Client: The target is a Rieske domain-containing protein from Alphaproteobacteria.

Target sequence: MTESYHRVVEASAIEERAMMPFIVNGWPVLLCKDEGQVHALINRCSHAAAQLAPGGRVRRGAVMCPLHGARFKLDNGECLGGAGYKALKLYPWRESADGWIEVAVPDEAPGAEHLPVKPLG

Starting minibinder: SKFAKFLAIMKEMVKNLARMADSEEDFKEAFRTVLLQFIRYDSESSDPDMQLFSRILSRLYRKYGTDSEPFIEALEEELKKYQ

The two are predicted to dock like this:
Amino acid sequence: MTESYHRVVEASAIEERAMMPFIVNGWPVLLCKDEGQVHALINRCSHAAAQLAPGGRVRRGAVMCPLHGARFKLDNGECLGGAGYKALKLYPWRESADGWIEVAVPDEAPGAEHLPVKPLG
Amino acid sequence: SKFAKFLAIMKEMVKNLARMADSEEDFKEAFRTVLLQFIRYDSESSDPDMQLFSRILSRLYRKYGTDSEPFIEALEEELKKYQ
């Protein structure tokens, strides 16, 4: 699948433990910072398709979904604990010379299986 | 059984919340938030078992609040009635 980088946000705007949701070429993107490290992943929990932001949290190398508390490893998207939910998609990202976070998403629009459902609570 | 799976999901949720908390106060607030969202999500399911789980969780929340240990113990006892 062909992917292109998109300018998303200045790196200085991402605070420790912040979770910032974006739509990039239709793709749900979460940018977050945990222990000084920026991560870019799909803003969609694989358990029940809830958005991870708003409402979720990042701590100690993991992101937690706000709906049922499922945890996923930030480094590779793998579900933590015994639940075994499908790993989350990670997006390639980079910091530009002028200090912006750029995220690579597919050129094709996401199919419905990549989109979160409406927030319920 | 479905009840055994539901209980296991709830127990895992409590463990995950503990791993993601900075303090007991932080854990209790996270437990409230996730539990209330779980209750709402299940109450809107077309599956009558999920609607039943939502009603049980609501009753237990009113009684135990964020005291997760007695909450889970009571939940386990309640779910025995439906096995």
């Amino acid at each position: 699948m062909t992917e292109s980088y998109h300018r998303v946000v200045e790196a200085s705007a991402i605070e420790e433990r912040a979770m910032m949701p974006f739509i990039v070429n239709g793709w749900p993107v979460l940018l977050c910072k945990d222990e000084g490290q920026v991560h870019a992943l799909i803003n969609r929990c694989s358990h029940a398709a809830a958005q991870l932001a708003p409402g979720g949290r990042v701590r100690r190398g993991a992101v937690m979904c706000p709906l049922h508390g499922a945890r996923f490893k930030l480094d590779n998207g793998e579900c933590l604990g015994g639940a075994g939910y499908k790993a989350l998609k990670l997006y390639p990202w980079r910091e530009s010379a002028d200090g912006w976070i750029e995220v690579a998403v597919p050129d094709e629009a996401p199919g419905a299986e990549h989109l979160p459902v409406k927030p319920l609570g | 059984s479905k009840f055994a799976k539901f209980l296991a999901i709830m127990k895992e949720m409590v463990k995950n919340l503990a791993r993601m908390a900075d303090s007991e106060e932080d854990f209790k607030e996270a437990f409230r938030t996730v539990l209330l969202q779980f209750i709402r999500y299940d109450s809107e399911s077309s599956d009558p078992d999920m609607q039943l789980f939502s009603r049980i969780l609501s009753r237990l929340y009113r009684k135990y609040g964020t005291d997760s240990e007695p909450f889970i113990e009571a939940l386990e006892e309640e779910l025995k009635k439906y096995q």

Consultant: All structures here, and all verdicts on how a mutation affects binding, are computed rather than measured.

Client: The first round is D26G. The binder's D26, on helix 2, forms a salt bridge with target R57.

Consultant: Predicted affinity is lower, so the starting design stays. No reliable pose emerges, but losing the salt bridge is a likely cause, and glycine may also loosen the helix.

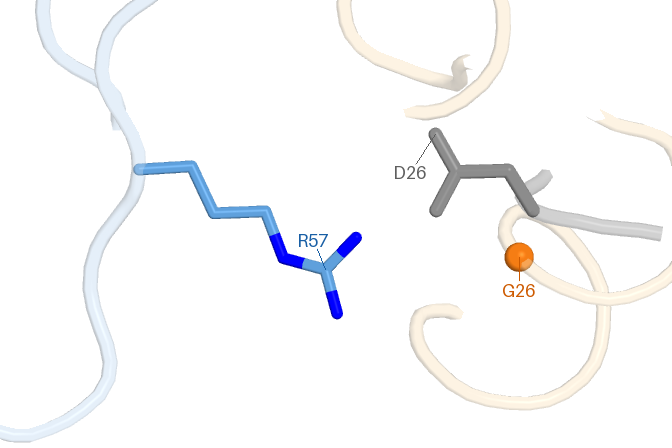
Binder D26G beside target R57, with the old side chain gray, the new one orange and target residues blue. Throughout, dashed lines are the polar contacts of just the one model drawn; the description keeps to bonds found in a majority of the models.

Client: What about R19E, on helix 1? R19 lies against the target's R71, another positive charge, and has a backbone hydrogen bond with its R60.

Consultant: This is expected to be a stronger binder and becomes the best design so far. E19 keeps both contacts, so the gain probably comes from removing charge repulsion.

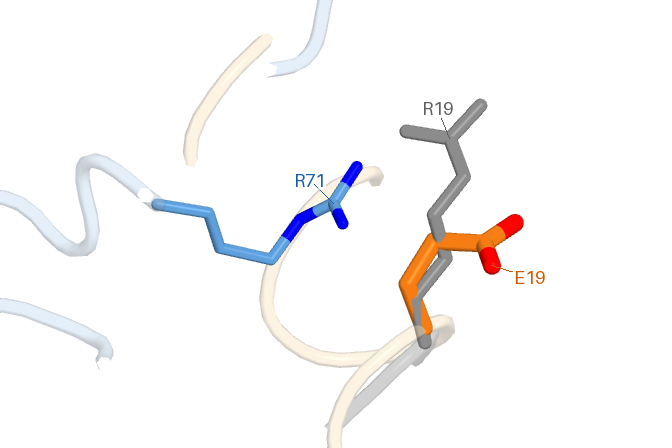
Binder R19E beside target R71.

Client: With E19 in place, how does V34R fare? V34, on helix 2, touches target H68.

Consultant: It lowers predicted affinity, so valine stays. Arginine hydrogen bonds to the target backbone at G55 and P66 but leaves H68, and binder Y41 loses target L67. The new bonds may not repay the lost packing.

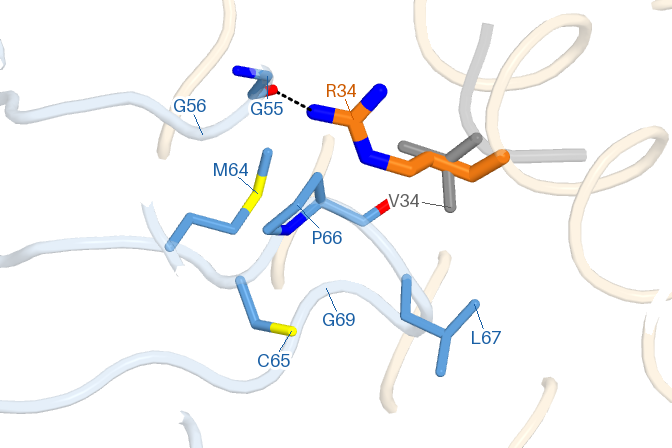
Binder V34R with target G55, P66 and L67.

Client: And E19W, replacing the glutamate that contacts target R60 and R71?

Consultant: Predicted affinity is far lower, and E19 remains. The complex cannot be modelled with confidence, so poor accommodation of the bulky ring is only a guess.

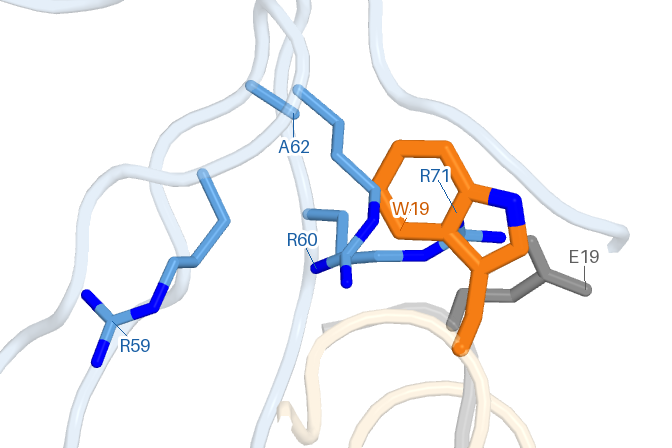
Binder E19W with target R59, R60, A62 and R71.

Client: L17I changes a helix 1 leucine that rests on target M64.

Consultant: Predicted affinity is higher, and I17 is carried forward. Isoleucine touches the same methionine, so the contacts alone don't explain the gain.

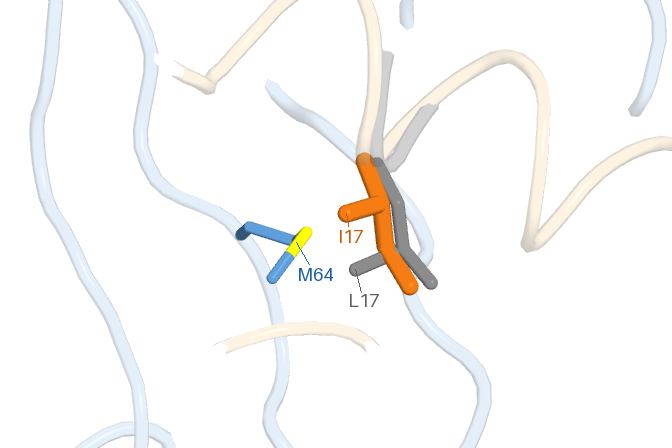
Binder L17I beside target M64.

Client: What does V34R do on this I17 design, where valine still touches target H68?

Consultant: It is expected to give a much weaker binder and is dropped. Arginine again bonds to the target backbone at G55 and P66, and lies against M64 and P66. A long, charged side chain probably suits this largely nonpolar patch poorly.

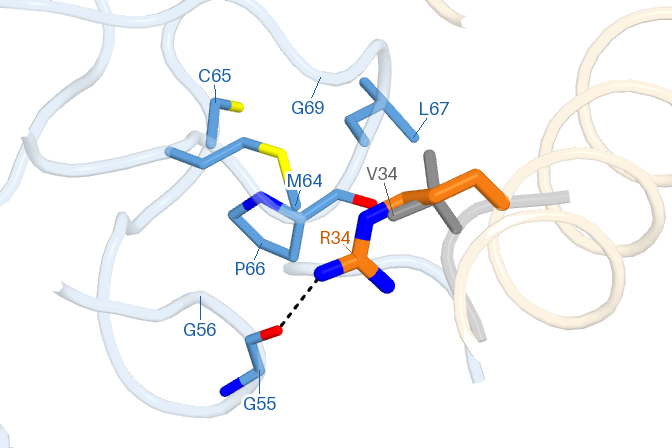
Binder V34R with target G55, M64 and P66.

Client: Next is E12R, on helix 1. E12 hydrogen bonds to the backbone of target G82.

Consultant: Predicted affinity is about the same, so E12 stays. Arginine trades that bond for contact with target A83, suggesting the bond is replaceable.

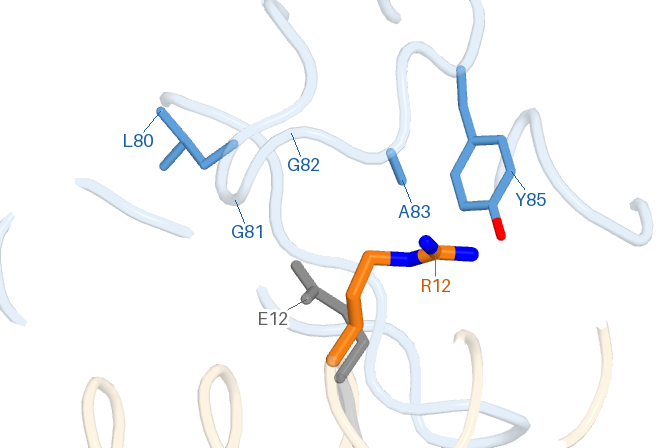
Binder E12R by the target loop around G82 and A83.

Client: How about D26Y, at the aspartate paired with target R57?

Consultant: A far weaker binder is expected, and D26 is retained. Tyrosine leans on target R59 instead of forming the salt bridge. Despite new contacts elsewhere, binder N16 loses its packing with target G69, and binder M20 loses target A62 and a backbone bond to R57. The charge pair may hold this region in register.

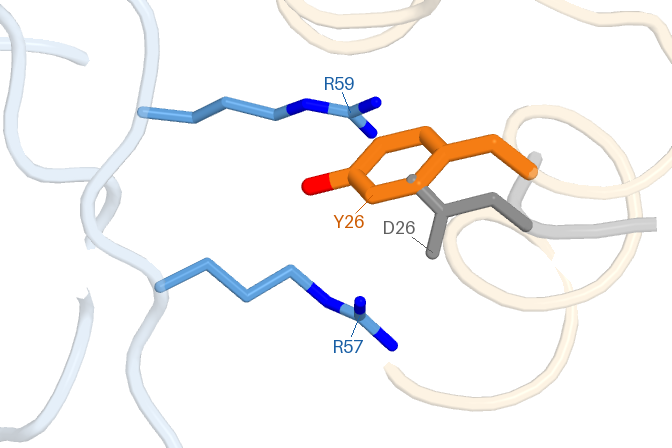
Binder D26Y with target R57 and R59.

Client: V34E puts an acid where valine meets target H68.

Consultant: Predicted affinity falls sharply, so valine stays. There is no trustworthy pose to inspect, but alongside the arginine results, this suggests the site disfavors either charge.

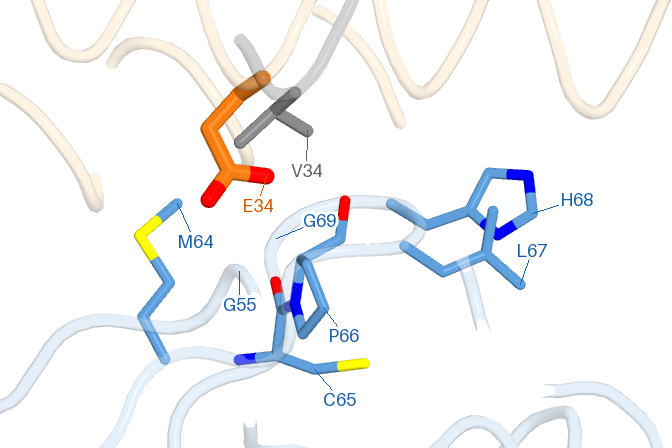
Binder V34E with target M64, P66 and H68.

Client: And M20G? On helix 1, M20 nestles among target R57, V58, R59, A62, V63, M64 and R71, with backbone bonds to R57 and R60.

Consultant: This is expected to be a much weaker binder and is set aside. Glycine keeps only the bond to target R60, while binder N16 loses its hydrogen bond to target R71 and binder E19 its packing there. Methionine seems to fill a pocket and steady its neighbors.

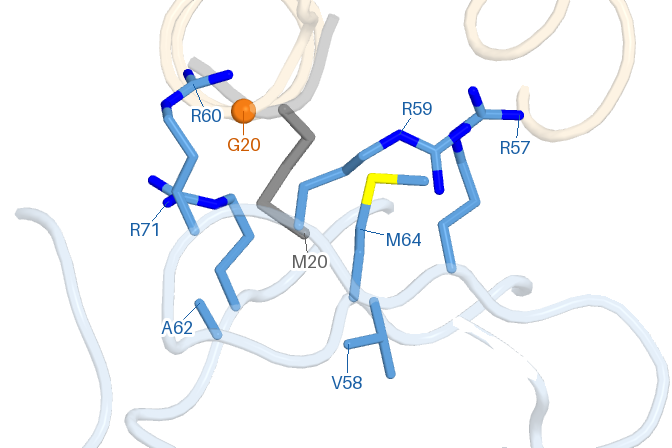
Binder M20G among target R57, V58, R59, A62, M64 and R71.

Client: V34L lengthens the nonpolar side chain next to target H68.

Consultant: Predicted affinity is essentially unchanged, and the best design so far keeps valine. Leucine touches target M64 and P66 instead, so the patch appears to accept other nonpolar packing.

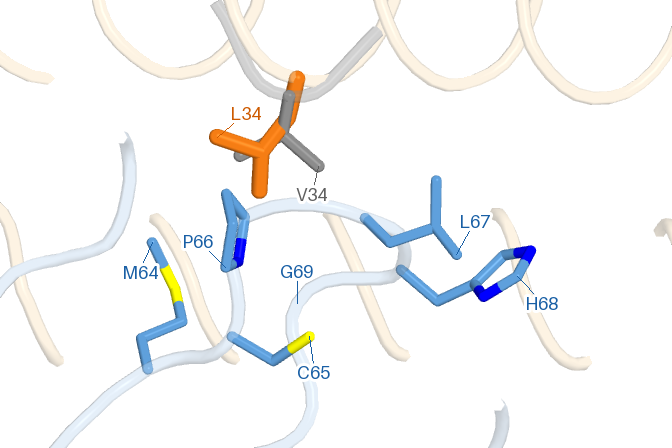
Binder V34L with target M64, P66 and H68.

Client: E19D shortens the acid that contacts target R60 and R71. What happens?

Consultant: Predicted affinity is far lower, so E19 stays. Aspartate keeps both contacts and even adds a salt bridge to target R71, but binder M20 loses its backbone bond to target R57. The shorter acid may pull the helix out of position, though that is uncertain.

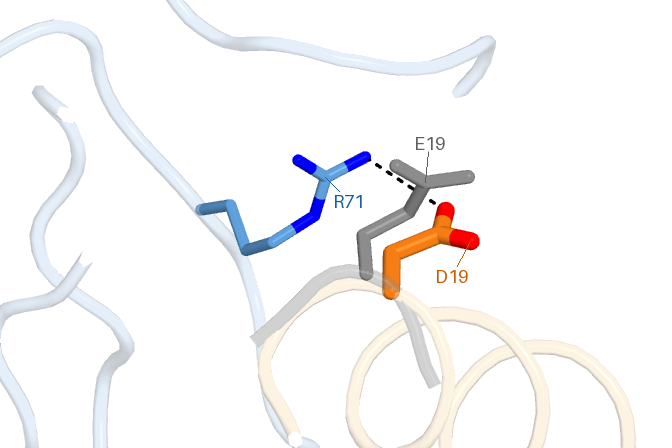
Binder E19D beside target R71.

Client: What of A30L? This helix 2 alanine only grazes target R57.

Consultant: A stronger binder is expected, making this the best design so far. Leucine reaches target R57 and M64, although binder I17 loses touch with that methionine. The larger side chain probably fills space that alanine leaves empty.

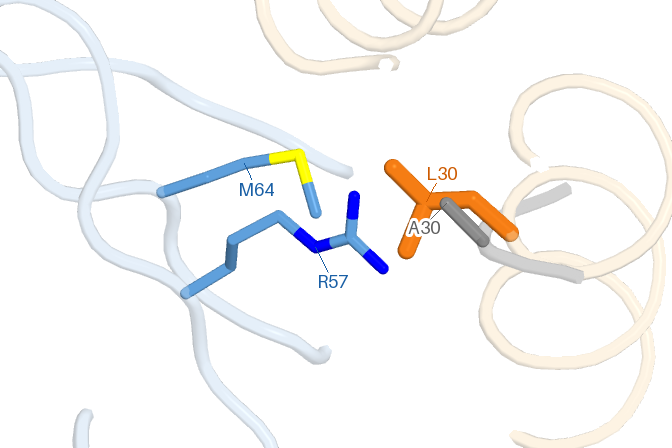
Binder A30L with target R57 and M64.

Client: Then M20W, at the methionine surrounded by target residues including R57, A62, M64 and R71?

Consultant: Predicted affinity drops steeply, and methionine is kept. No dependable pose is available, but the pocket may need a flexible chain and lack room for a rigid double ring.

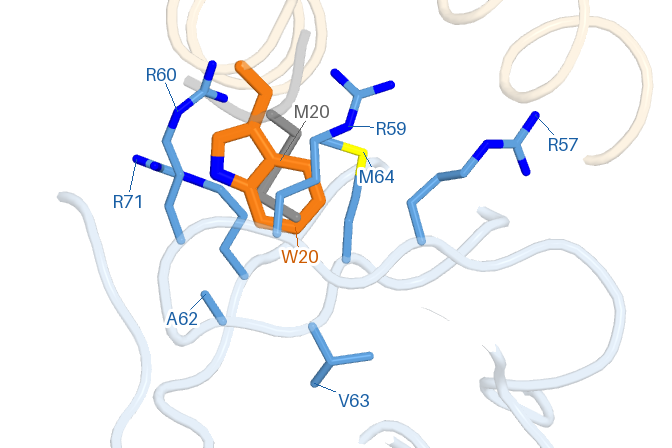
Binder M20W among target R57, A62, M64 and R71.

Client: E19Y puts a neutral ring in place of the glutamate by target R60 and R71.

Consultant: Predicted affinity holds about level, and E19 remains. Tyrosine makes the same contacts, so negative charge seems unnecessary here. The contacts don't reveal why tryptophan fares so differently.

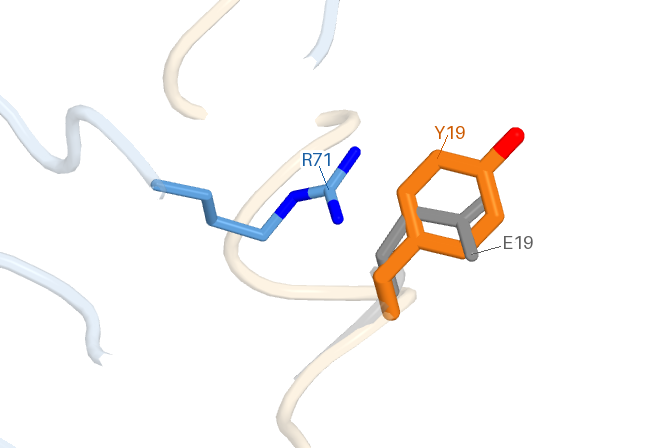
Binder E19Y beside target R71.

Client: And A21V? This binder loop residue has a backbone hydrogen bond with target R60.

Consultant: It is expected to bind about as well, so alanine stays. Valine keeps the bond, which plausibly depends little on the side chain. Elsewhere, binder R40 gains contact with target L120, and binder M20 loses its bond to target R60.

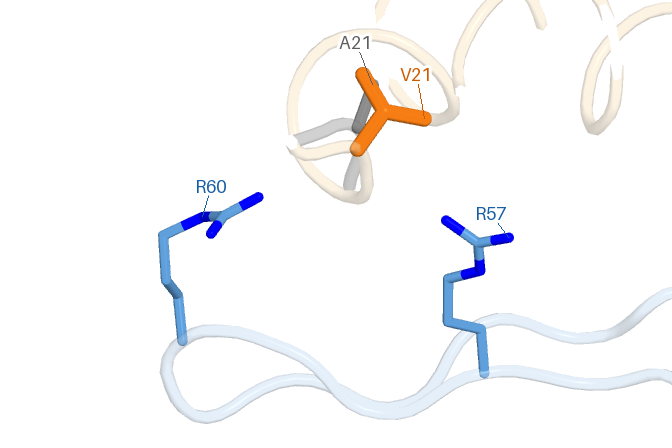
Binder A21V with target R57 and R60.

Client: Q37N shortens a helix 2 glutamine that just brushes target P66 and L67.

Consultant: Predicted affinity rises, and N37 is adopted. Asparagine hydrogen bonds to the backbone of target P66 and sits against L67 and L120. The shorter chain apparently places its amide at a better bonding distance.

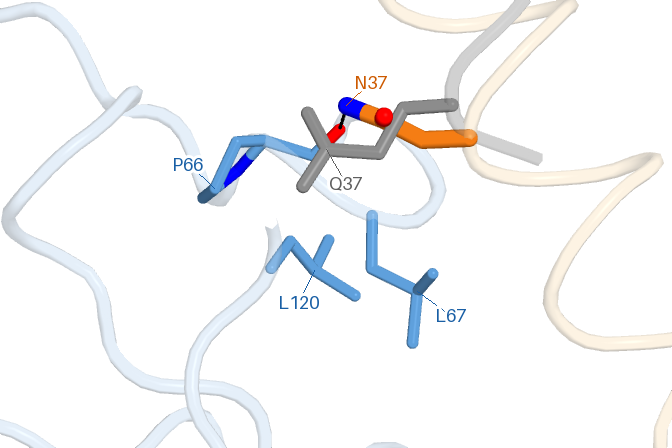
Binder Q37N with target P66, L67 and L120.

Client: With L30 and N37 present, what does D26Y do? D26 still pairs with target R57.

Consultant: It is again expected to be a far weaker binder, so D26 stays. Tyrosine lies on target R59, and binder M20 loses both backbone bonds and its contact with target A62. Binder E29 now pairs with target R57, which suggests that the salt bridge's position matters.

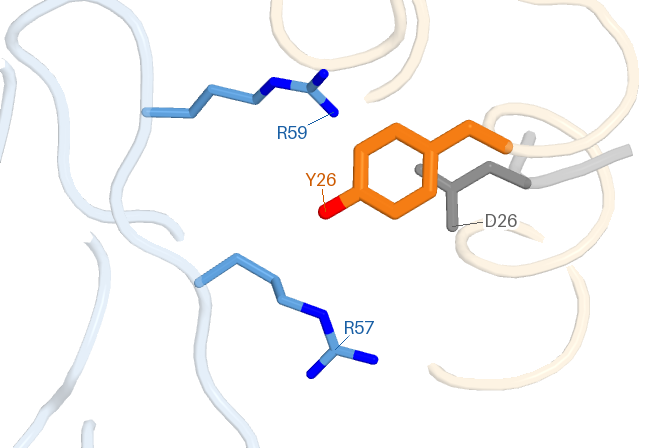
Binder D26Y near target R57 and R59.

Client: F38M replaces a helix 2 phenylalanine that rests against target H68.

Consultant: Predicted affinity is higher, and M38 is kept. Methionine also touches target H68, while binder R40 gains contact with target G121. A flexible chain may let the helix settle more closely, though the contacts leave that open.

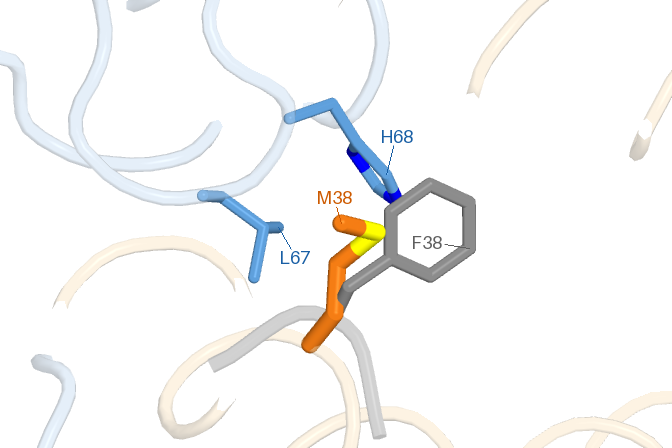
Binder F38M with target L67 and H68.

Client: Which design is best overall?

Consultant: The one combining L17I, R19E, A30L, Q37N and F38M. Its predicted affinity is far higher than the starting design's, and its interface is modelled with confidence.

Final sequence: SKFAKFLAIMKEMVKNIAEMADSEEDFKELFRTVLLNMIRYDSESSDPDMQLFSRILSRLYRKYGTDSEPFIEALEEELKKYQ

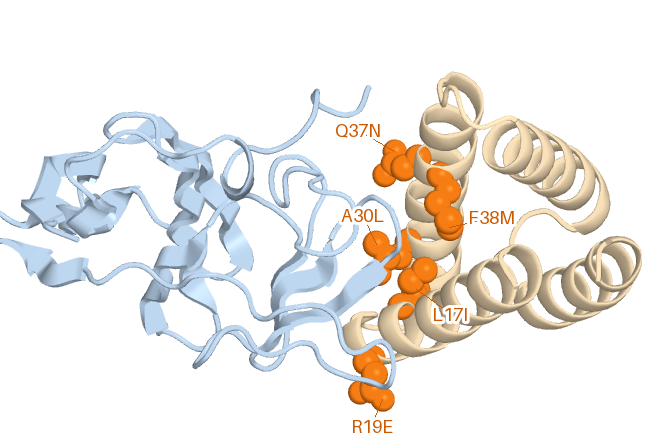
The final complex, with the target pale blue, the binder pale orange and side chains that differ from the start as orange spheres.

Client: So what does this target want from a binder?

Consultant: At the target's arginine-rich patch, the predictions favor binder M20 in the pocket and binder D26 paired with target R57. Binder D22 also pairs with target R17, R59 and R60, and binder N16 bonds to target G69 and R71, though no round tests either. Binder position 19 does best with glutamate or tyrosine.

Along target M64 to H68, they favor nonpolar binder side chains: isoleucine at 17, leucine at 30, valine or leucine at 34 and methionine at 38, plus a short amide at 37 to bond with the target backbone.

They disfavor glycine or tryptophan at binder position 20, losing the acid at 26, either charge at 34, and arginine, aspartate or tryptophan at 19. An added hydrogen bond or salt bridge is no assurance of higher predicted affinity when existing contacts are lost.